# Designing a minibinder for an mRNA interferase

The target is an mRNA interferase from Actinomycetes.

Target sequence: MRRGEIHLADLGDPVGDEQALARPVLVLSAQPWLDSRPPVVAVVPITRTPGESPTHVEIEPGGSGLAATSYAKCEDLRAISPERLGRHFGIADDVVMTRIELITKRLLGLS

Starting binder, 74 residues: SMSFAEFRRRLELLMIVFLQMNLTPEEKEKVAEAYEDLLEENEEQFSEDGEEGEVMKEIAKEMEEAYEKFMESQ

All structures and binding effects described here are computed, and none has been measured.

## The binder's first two helices

Q: True or false: E27K, in binder helix 2, strengthens predicted binding.

A: False; predicted binding gets weaker. E27 lies against the target's K105 and forms a salt bridge with it, whereas the lysine design has no reliable pose. The replacement probably turns an attraction into a repulsion. The starting binder remains the current lead.

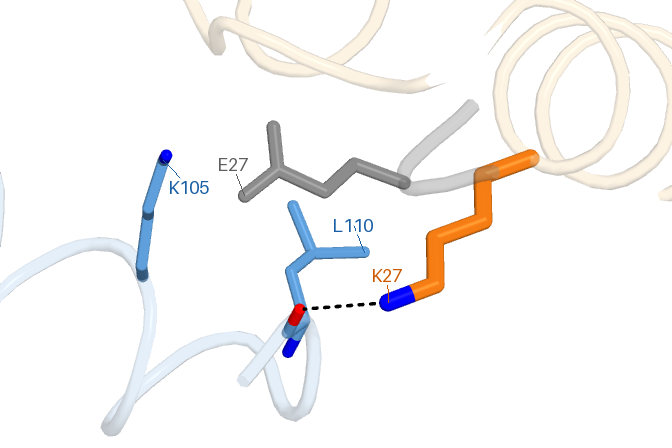
E27K near the target's K105 and L110, with the old side chain in gray, the new one in orange and target residues in blue. These views use one predicted model apiece and draw its polar contacts as dashes; the text follows the consensus of the predictions, so the two can differ.

Q: With L13M in helix 1, would you expect a stronger or weaker binder?

A: Much stronger, by prediction. Leucine touches the target's L77 and L108; methionine keeps both and also reaches E75. Its longer, unbranched side chain may fit this greasy patch more closely. This design becomes the current lead.

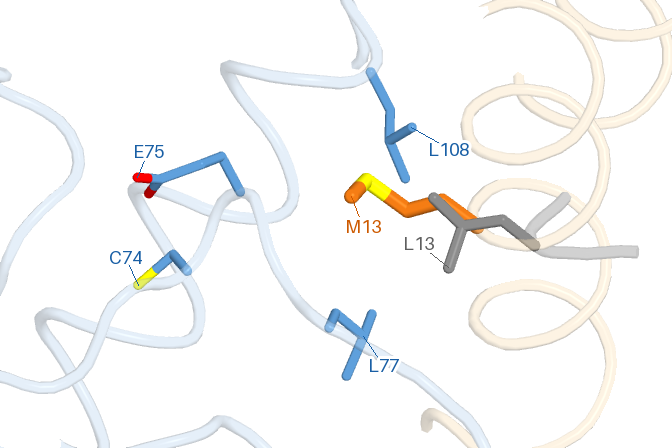
L13M beside the target's E75, L77 and L108.

Q: Is Q20W, in helix 1, tolerated without loss of predicted affinity?

A: No, much of the predicted affinity is lost. Q20 hydrogen-bonds to the target's S29, W33 and A42 backbone, nestles against V41, and makes a backbone-to-backbone hydrogen bond with A30. With tryptophan, no dependable pose emerges. Its bulky ring probably cannot reproduce the bonding of glutamine's amide.

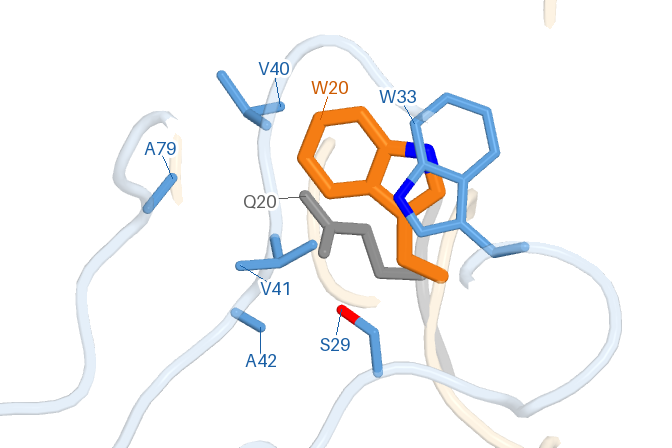
Q20W among the target's S29, W33, V41 and A42.

Q: Label the helix 1 replacement M13V as a gain, a loss or neutral for modelled binding.

A: A large loss. M13 spans the target's E75, L77 and L108, while the valine design cannot be placed with confidence. Valine is also hydrophobic, but it is short and branches next to the backbone, so it likely leaves the patch unfilled.

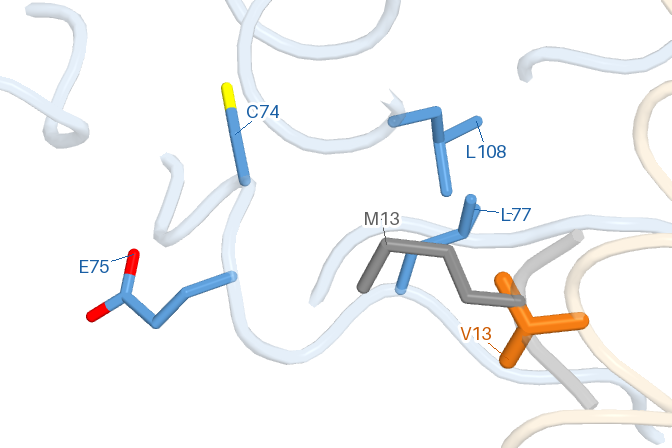
M13V facing the target's E75, L77 and L108.

Q: True or false: with A32K in helix 2, the design is predicted to bind less tightly than the current lead.

A: False; it is predicted to bind more tightly. Neither alanine nor lysine has a lasting contact with the target here, and the binder's M13 even loses touch with target E75. The contacts do not explain the gain. A32K joins L13M in the current lead.

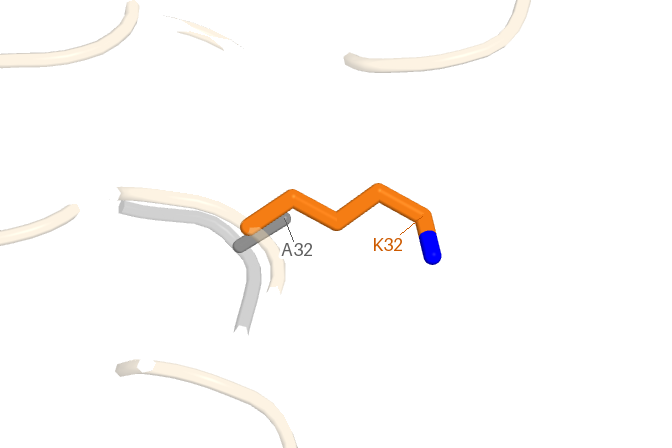
A32K, with no target residue near enough to draw.

Q: Tag the design carrying R9L and L14P, both in helix 1, as better, worse or a tie for predicted binding.

A: Far worse. In the current lead, R9 hydrogen-bonds to the target backbone at E75 and L77, and L14 rests on target L108. The new design has no trustworthy pose. A leucine side chain cannot make those hydrogen bonds, and proline tends to break helices, so either replacement could be responsible.

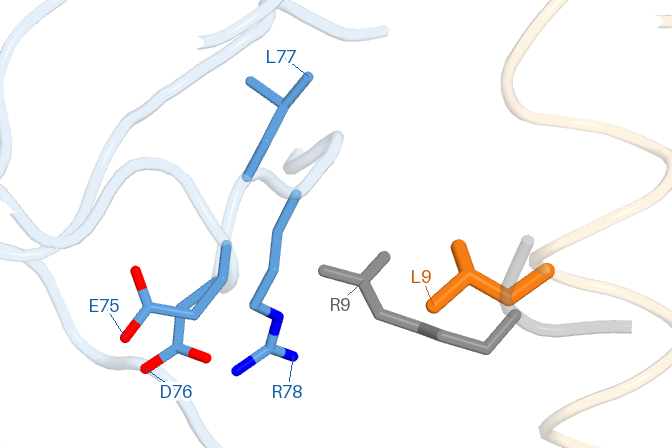
R9L laid onto the earlier design's pose, near the target's E75, D76 and L77.

## The connecting loop and its flanking helices

Q: True or false: N22E, in the loop after helix 1, strengthens computed binding.

A: False; computed binding is essentially unchanged. Asparagine only grazes the target's A30 and E101, and glutamate grazes just A30. Such a peripheral position probably has little to gain or lose. The current lead keeps N22.

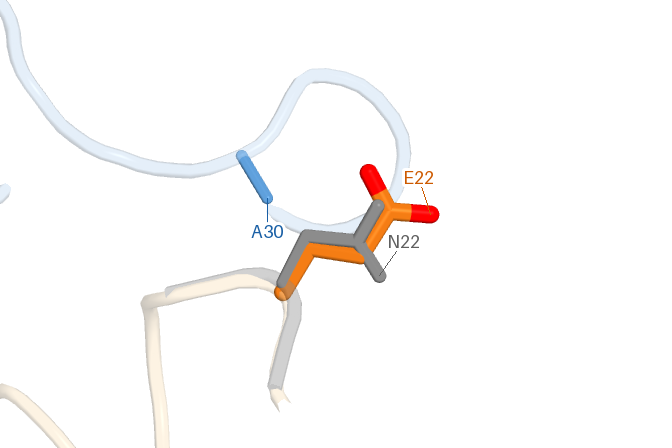
N22E next to the target's A30.

Q: If Q20M were made in helix 1, would you expect stronger or weaker binding?

A: Far weaker, in the prediction. Glutamine's bonds to the target's S29, W33 and A42 give way to an uncertain pose. Methionine is close to glutamine in size, which suggests that the missing amide matters more than bulk.

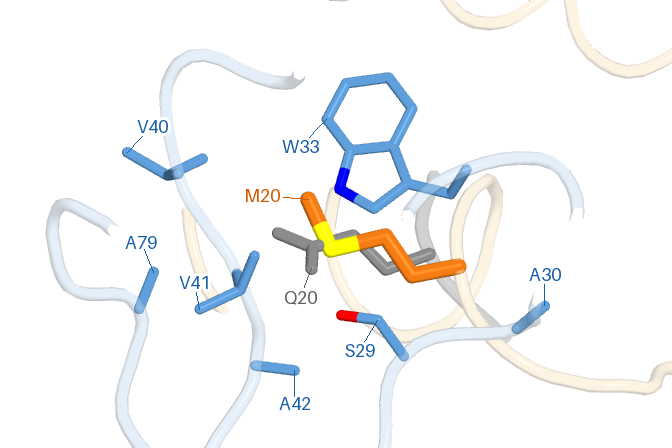
Q20M among the target's S29, A30, W33 and A42.

Q: Are R9H in helix 1 and K30E in helix 2 tolerated together without loss of predicted affinity?

A: Yes, and predicted affinity even improves. H9 keeps arginine's hydrogen bond to the target's L77 backbone, gives up the one to E75, and leans on D76. The binder's K30 only brushes target L110, but E30 settles against L110 and S111 and hydrogen-bonds to both the backbone and side chain of S111. An acidic residue may suit this spot near the target's basic K105 and R106.

Elsewhere, the binder's M13, L14 and M21 pick up target L107, L110 and L28, respectively, while binder V17 leaves target L108. Neither replacement can be credited alone, and both enter the current lead.

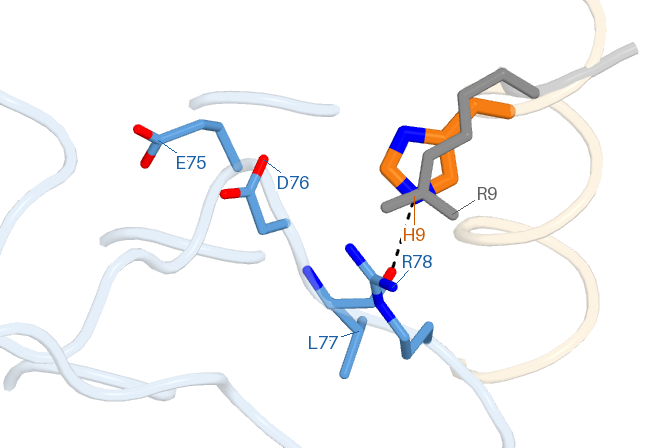
R9H beside the target's E75, D76 and L77.

## Along helix 2

Q: Label E36K, in helix 2, as a gain, a loss or neutral for predicted binding.

A: A large loss. Neither side chain makes a steady contact with the target, yet the binder's L14 parts from target L110 and its M21 from target L28. The charge reversal may disturb the binder's own structure, but the contacts leave the cause open.

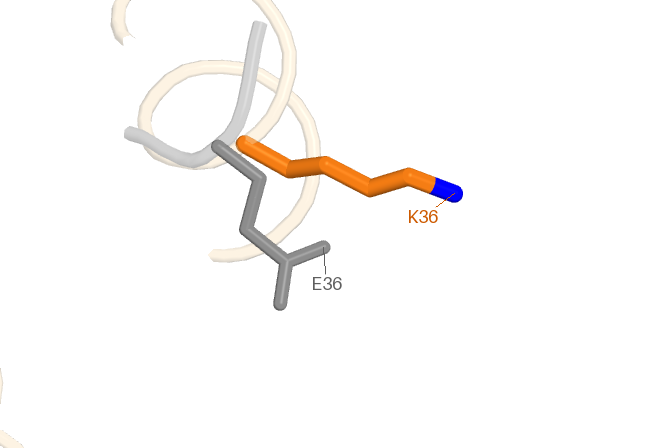
E36K, with no target residue within drawing range.

Q: True or false: with V31I in helix 2, modelled binding is less tight than in the current lead.

A: False; modelled binding is roughly equal. Both side chains sit against the target's L110. The binder's V17, M21 and E27 gain target L108, K105 and L110, respectively, while its M13, L14 and M21 lose target L107, L110 and L28. The extra carbon seems to reshuffle the packing without net benefit, and V31 stays.

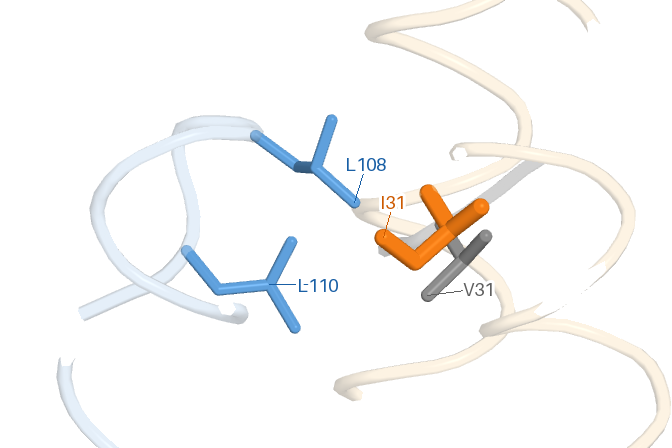
V31I near the target's L108 and L110.

Q: Tag A34Y, in helix 2, as better, worse or a tie for computed binding.

A: Far worse. Alanine lightly touches the target's L108 and L110, and tyrosine presses on L108. The binder's M13 and V17 regain target E75 and L108, but its R10 loses a hydrogen bond to the target's L107 backbone, M13 loses L107, and L14 loses L110. The large ring may wedge helix 1 out of position.

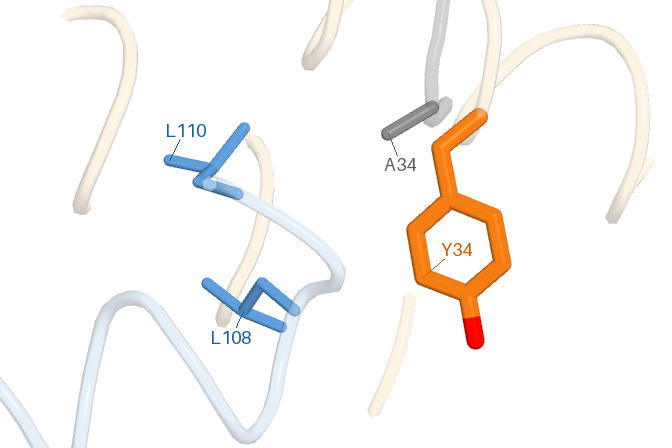
A34Y beside the target's L108 and L110.

## Helix 1, the loop and their surroundings

Q: True or false: Q20L, in helix 1, strengthens predicted binding.

A: False; predicted binding gets much weaker. Glutamine links the target's S29, W33 and A42, whereas the leucine design finds no convincing pose. Tryptophan, methionine and leucine differ in shape but all lack the amide, which points to its hydrogen bonds as the requirement.

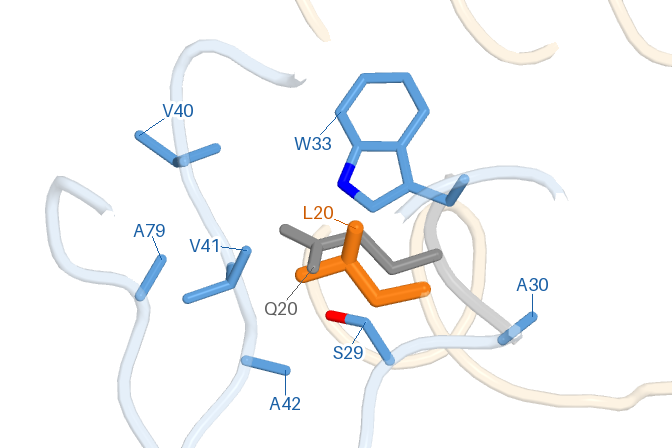
Q20L among the target's S29, A30, W33 and A42.

Q: With N22E in the loop and M56P in helix 3, would you expect a stronger or weaker binder?

A: Much weaker, as modelled. Where N22 skims the target's A30, E22 packs against A30 and P32. Position 56 has no steady target contact before or after. The binder's H9 trades target D76 and L77 for a hydrogen bond to the E75 backbone, and binder L14 loses target L110, although binder V17 and F70 gain target L108 and W33.

N22E alone is neutral in an earlier lead, so the likelier cause is proline distorting helix 3 and shifting the binding face.

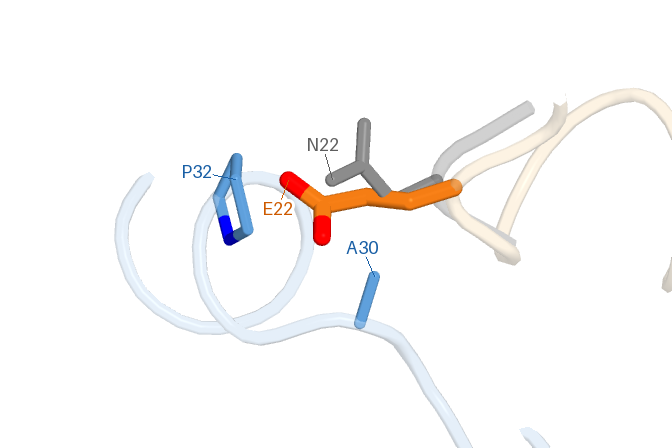
N22E near the target's A30 and P32.

Q: Is M13I, in helix 1, tolerated without loss of computed affinity?

A: No, computed affinity falls sharply. Methionine touches the target's L77, L107 and L108, but isoleucine keeps only L108. The binder's R10 also loses its bond to target L107, and its L14 and E30 stop packing against target L110, though binder V17 regains target L108. As with valine, branching beside the backbone seems to fit poorly, while leucine branches farther out and still reaches L77.

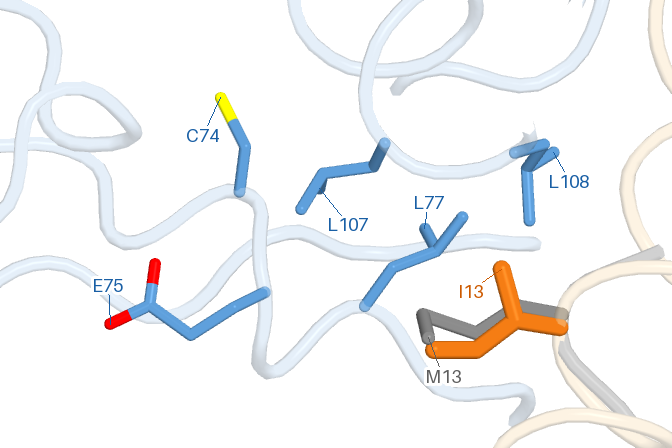
M13I facing the target's L77, L107 and L108.

Q: Label the design with N22G in the loop and E30R in helix 2 as a gain, a loss or neutral for predicted binding.

A: Neutral. Glycine, like asparagine, just grazes the target's A30. Arginine gives up glutamate's packing and hydrogen bonds with target S111 and only brushes L110. Those bonds therefore look dispensable, unless glycine offsets their loss. Neither replacement is carried forward.

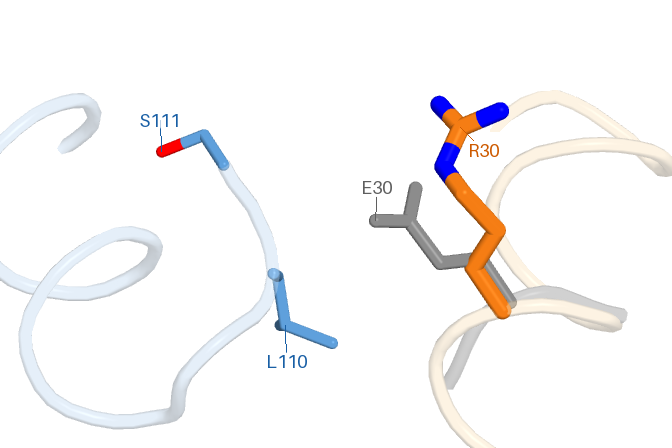
E30R near the target's L110 and S111.

Q: True or false: with L14E in helix 1, the design is predicted to bind less tightly than the current lead.

A: True, it is predicted to bind far less tightly. L14 lies against the target's L108 and L110, and the glutamate design has no reliable pose. Burying a charge against these leucines is probably costly.

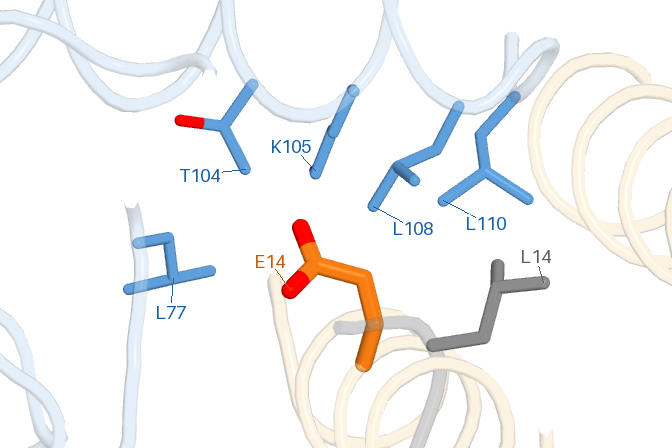
L14E laid onto the earlier design's pose, near the target's L108 and L110.

## The whole interface

The best design carries R9H, L13M, K30E and A32K. It has a confidently modelled interface and is predicted to bind far better than the starting binder.

Final sequence: SMSFAEFRHRLEMLMIVFLQMNLTPEEKEEVKEAYEDLLEENEEQFSEDGEEGEVMKEIAKEMEEAYEKFMESQ

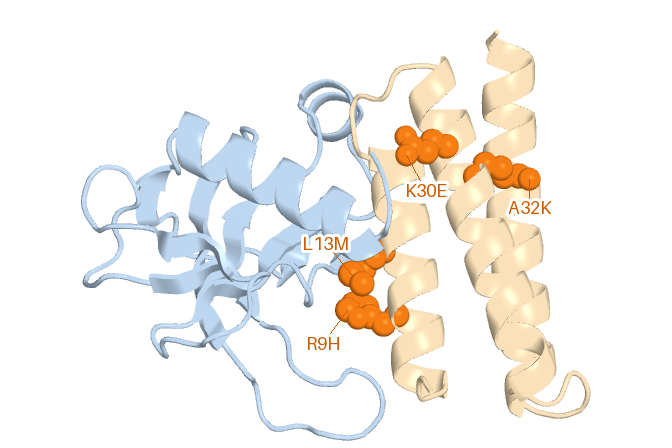
The final complex, with the target in pale blue, the binder in pale orange and the side chains that differ from the start as orange spheres.

The predictions favor a hydrophobic helix 1 face over the target's L77, L107, L108 and L110, with flexible methionine at binder position 13 and leucine at 14. They also favor glutamine at 20, bonding to the target's S29, W33 and A42, and an acidic residue at 27 opposite target K105.

Around that core, binder H9 and R10 hydrogen-bond to the target backbone, I16 covers the target's L77 to A79, and L19 and M21 meet target W33 and L28. Binder position 31 accepts valine or isoleucine against target L110, while 22 and 30 appear more forgiving. Away from the target, lysine is favored at 32 but disfavored at 36, for reasons the contacts do not reveal.

The predictions argue against valine or isoleucine at binder position 13, a negative charge at 14, hydrophobic substitutes at 20, a positive charge at 27, a bulky ring at 34 and, probably, proline within the helices.